Q: What are the two sequences?

A: The target, a phosphonoacetate hydrolase from Oceanospirillaceae: MSKGHAKHQERHHGLSQFGKDLIRRCGSKCELCEAHGVKLTVYEVPPIESDPNYDQCLMLCETCTGQLDKPRTIEPSYWHFLASTMWSDLAPVKIISIALLQHLSVKEDWAAGLLEQVYIDQEEQVWLDQIDLF

The starting binder, a 70-residue minibinder: MTEEELDELLEEMLSNVYDLLEDGDSAEVALAYIQWFVDHHGFSEEVKARFISEGVKFTIKFLKEKGLIQ

Q: Where do they meet?

A: Two binder helices lie against a helical stretch of the target, from H12 to R24, and reach nearby loops and strands. Every structure and every effect on binding here comes from computation, not experiment. Edits apply to the template, the best design so far.

Q: Binder A32 rests against target S28, and binder H41 grazes target S16. Following A32S and H41Y, how does the design compare with the template?

A: It is predicted to bind worse. The serine keeps the S28 contact and the tyrosine hydrogen-bonds to S16, so the contacts don't explain the loss.

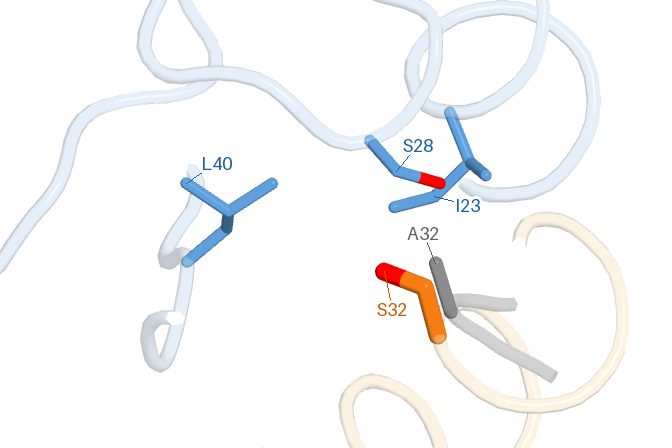
A32S near target I23, S28 and L40, with the old side chain gray, the new one orange and target residues blue. Here and below, any dashes link polar atoms that lie close in one sampled model; some don't hold up in repeat predictions, and the text doesn't count them.

Q: Binder L20 lies against target K20 and R24. L20Q: keep or toss?

A: Toss; predicted binding worsens. Glutamine hydrogen-bonds to the K20 backbone but loses R24. Leucine probably suits the hydrocarbon stems of these long side chains better.

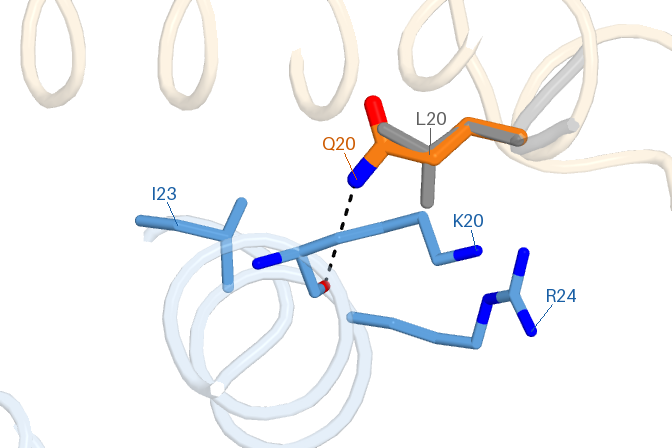
L20Q beside target K20, I23 and R24.

Q: Binder E28 only brushes target S28. If the template acquires E28Y, which way would binding move?

A: Probably nowhere, so the template stays. Tyrosine also just brushes S28, leaving its ring little to do.

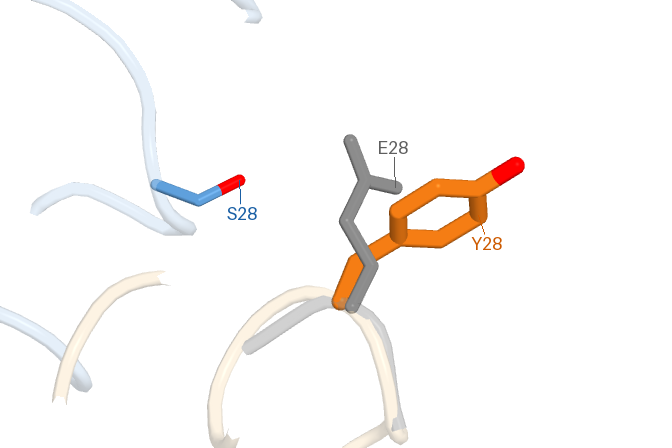
E28Y beside target S28.

Q: Would you expect A32S alone, at the contact with target S28, to destabilise the complex?

A: No, predicted stability stays about the same, and the edit is not adopted. The small serine touches S28 and target I23. The earlier loss therefore probably came from H41Y or the combination.

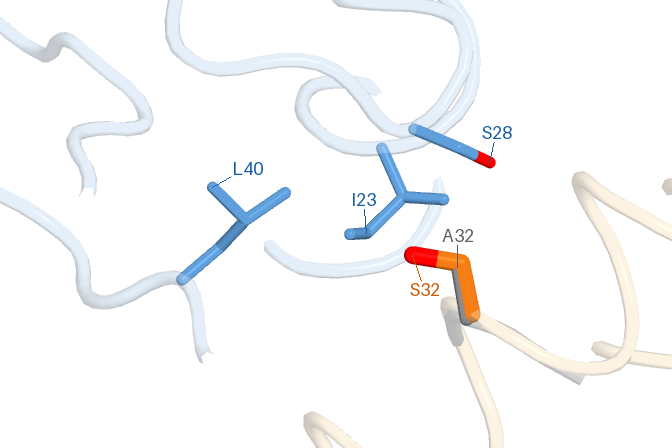
A32S near target I23, S28 and L40.

Q: Binder E28 and H41 lightly touch target S28 and S16, respectively. Would E28R with H41F make binding worse or better?

A: Neither, by prediction, so both are left out. Arginine hydrogen-bonds to target S28 and the G27 backbone, and phenylalanine settles against S16. Extra contacts need not bring a gain.

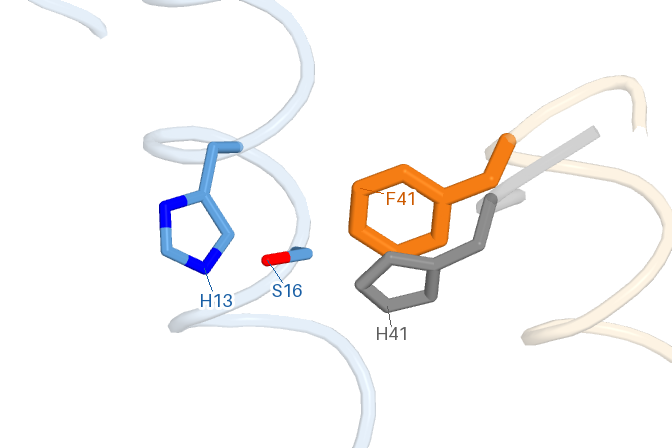
H41F beside target H13 and S16.

Q: D25, in the binder's loop, forms a salt bridge with target R24. How does the design compare following D25N?

A: It is predicted to bind better and becomes the template. Asparagine only grazes R24, so the contacts don't explain the gain. Binder D23 also pairs with R24 in the starting design, which may make a second acid dispensable.

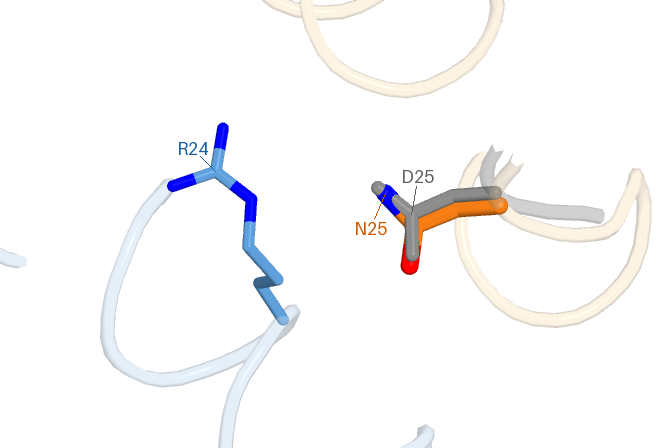
D25N beside target R24.

Q: Binder L20 meets target K20 and R24, while binder H40 hydrogen-bonds to target H12 and touches L15 and S16. L20W with H40S: keep or toss?

A: Toss; predicted binding is far worse, and the binder can't be placed reliably. Tryptophan might crowd its site, or serine might leave a gap, but the effects can't be separated.

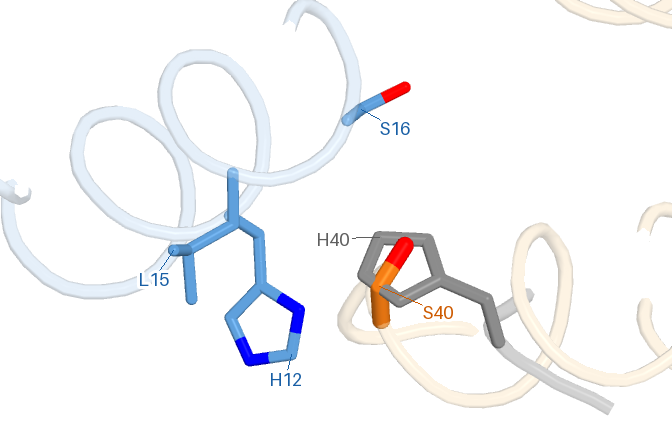
H40S beside target H12, L15 and S16.

Q: Binder Y33 covers target G19, K20 and I23. Where would Y33A move binding?

A: Sharply downward, most likely, and no dependable bound structure emerges. Glycine has no side chain, so G19 leaves a flat patch that a ring can cover and alanine probably cannot reach.

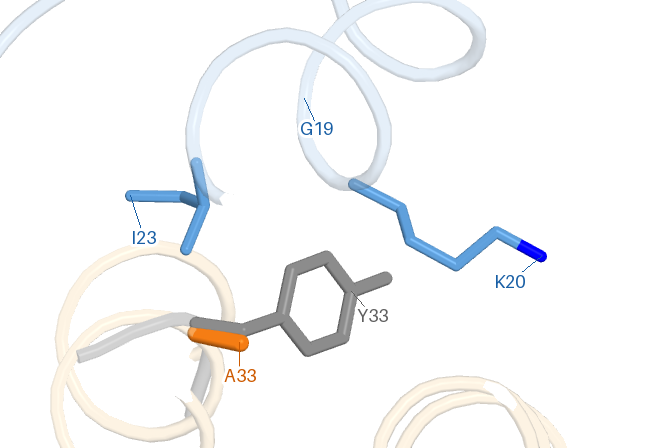
Y33A beside target G19, K20 and I23.

Q: Binder E28 now skims target S28 and H36. Would you expect E28L to destabilise the complex?

A: Yes, it is likely destabilised, so the glutamate stays. Leucine only skims S28, and such faint contacts offer no clear explanation.

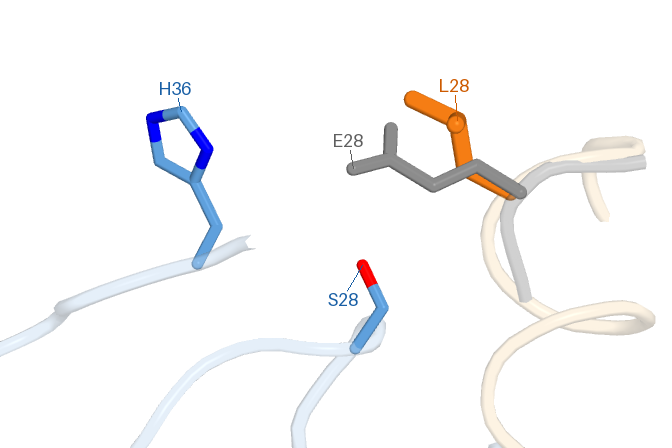
E28L beside target S28 and H36.

Q: Binder E12 grazes target S16 and Q17, and binder A32 sits against target S28. Would E12W with A32I make binding worse or better?

A: Far worse, by prediction, and both are dropped. Tryptophan lies against target H13, S16 and Q17, isoleucine keeps S28, and binder H41 gains a hydrogen bond to S16. The added bulk may fit poorly, but neither edit can be singled out.

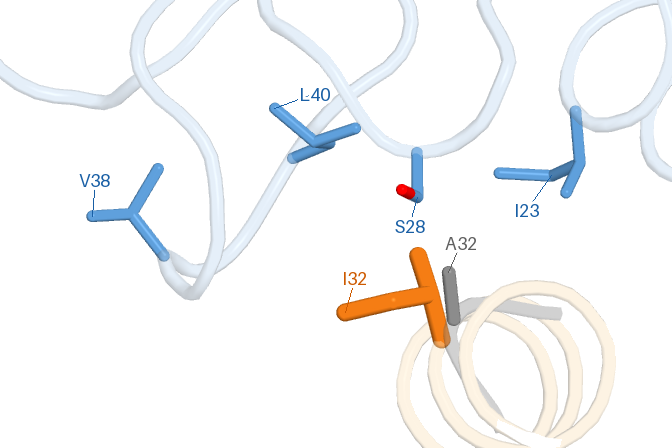
A32I near target I23, S28, V38 and L40.

Q: Binder N25 brushes target R24, and binder D39 rests against target K39. How does the design compare following N25Q and D39N?

A: It is predicted to bind better, and both edits enter the template. The contacts are essentially unchanged, leaving the cause unclear. D39 had no salt bridge to lose, so a neutral amide may serve just as well there.

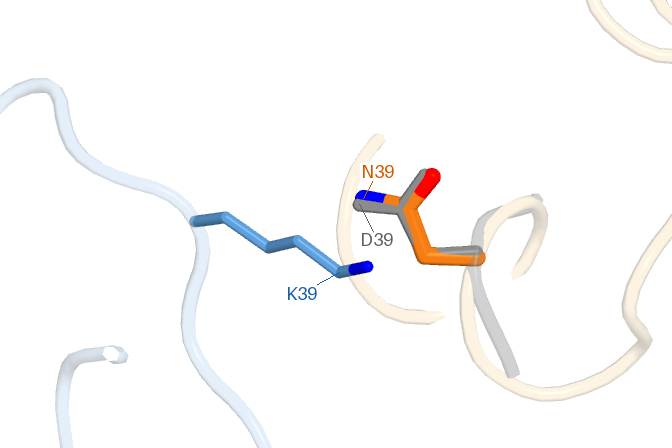
D39N beside target K39.

Q: Binder H40 hydrogen-bonds to target H12 and lies against S16. H40F: keep or toss?

A: Keep; predicted binding improves, giving a new template. Phenylalanine retains a hydrogen bond to H12 through its own backbone and contacts H12, L15 and S16. Binder E12 also gains a hydrogen bond to target Q17. A nonpolar ring beside the leucine plausibly outweighs histidine's lost side-chain bonds.

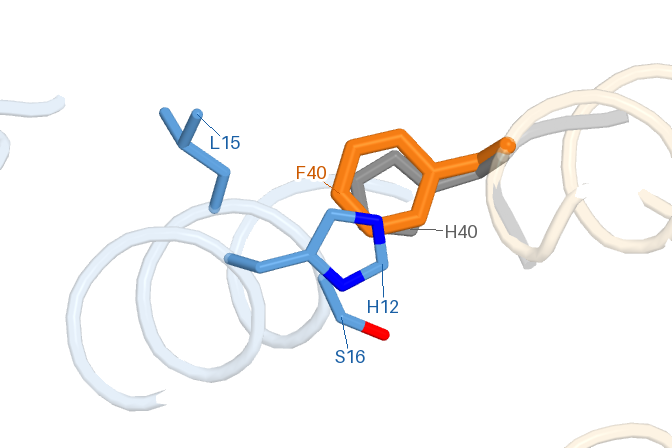
H40F beside target H12, L15 and S16.

Q: Binder A32 touches target S28, and binder Y33 spans target G19, K20 and I23. Where would A32M with Y33W move binding?

A: Steeply downward, most likely, so neither is kept. Methionine reaches target I23, S28 and L40, while tryptophan keeps G19 and K20 but loses I23. Two enlarged neighbours may compete for space.

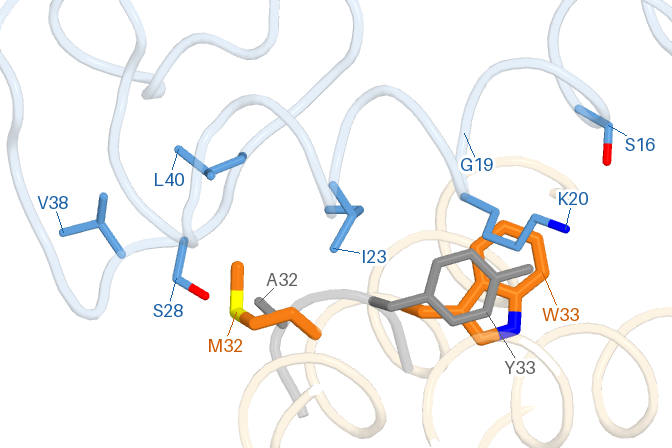
Y33W and A32M near target S16, G19, K20, I23, S28, V38 and L40.

Q: Binder E28 still skims target S28 and H36. Would you expect E28L to destabilise the complex on this template?

A: No, stability likely stays about the same, and the template is unchanged. Leucine again just grazes S28. Its earlier penalty may depend on the surrounding sequence or reflect variation between predictions.

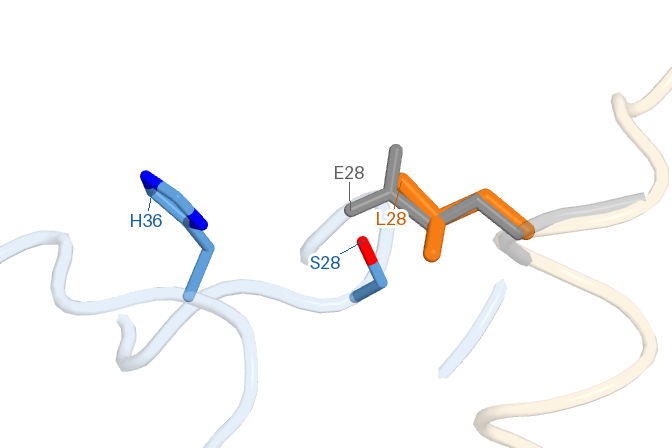
E28L beside target S28 and H36.

Q: Binder W36 presses against target S16, G19, V42 and M59. Would W36N make binding worse or better?

A: Far worse, by prediction, so tryptophan stays. Asparagine makes only glancing contacts with target G19, I23, L40, T41, V42 and M59. It is probably too small and polar to fill this largely hydrophobic patch.

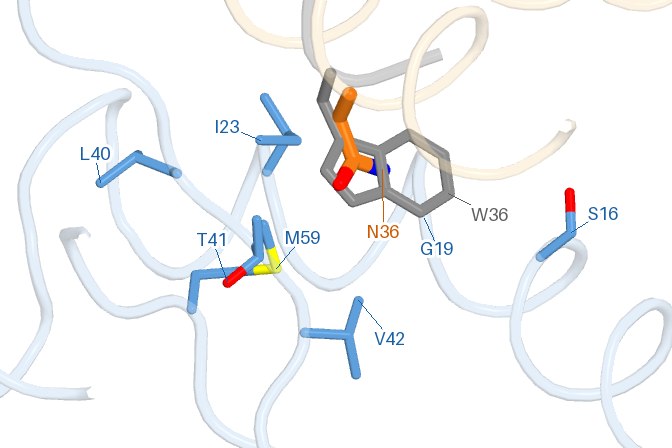
W36N near target S16, G19, I23, L40, T41, V42 and M59.

Q: Binder F40 contacts target H12, L15 and S16. How does the design compare following F40M?

A: It is predicted to bind far worse and is dropped. Methionine keeps S16 and the backbone hydrogen bond to H12 but loses L15. As histidine also does better here, a flat ring seems to matter beyond hydrophobicity alone.

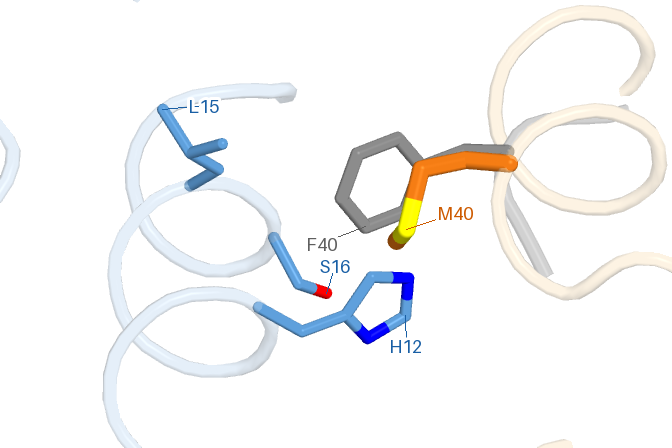
F40M beside target H12, L15 and S16.

Q: Which design is best overall?

A: The one carrying D25Q, D39N and H40F. It has a confidently modelled interface and is predicted to bind far better than the starting binder.

Its sequence: MTEEELDELLEEMLSNVYDLLEDGQSAEVALAYIQWFVNFHGFSEEVKARFISEGVKFTIKFLKEKGLIQ

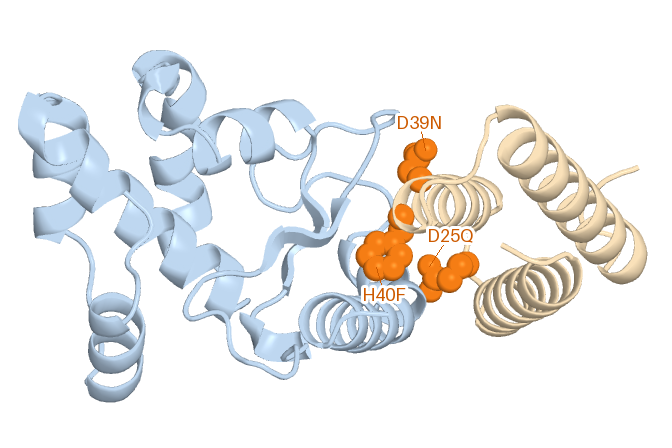
The final complex, with the target pale blue, the binder pale orange and side chains that differ from the start as orange spheres.

Q: What does this target want from a binder?

A: The predictions favor three aromatic side chains on the binder's second helix: Y33 over target G19, K20 and I23, W36 against target V42 and M59, and F40 against target H12, L15 and S16. On the first helix they favor nonpolar L20 against target K20 and R24. Binder D19 and D23 form salt bridges with those two residues, though neither was varied.

Neutral amides are favored at binder positions 25 and 39, with Q25 and N39 supported only as a pair. Position 32 tolerates alanine or serine, while larger residues there appear only in double edits that fare much worse. No replacement at 28 brings a predicted gain.

The predictions argue against giving up the rings at 33, 36 and 40, making position 20 polar, or assuming that another hydrogen bond or salt bridge will improve binding.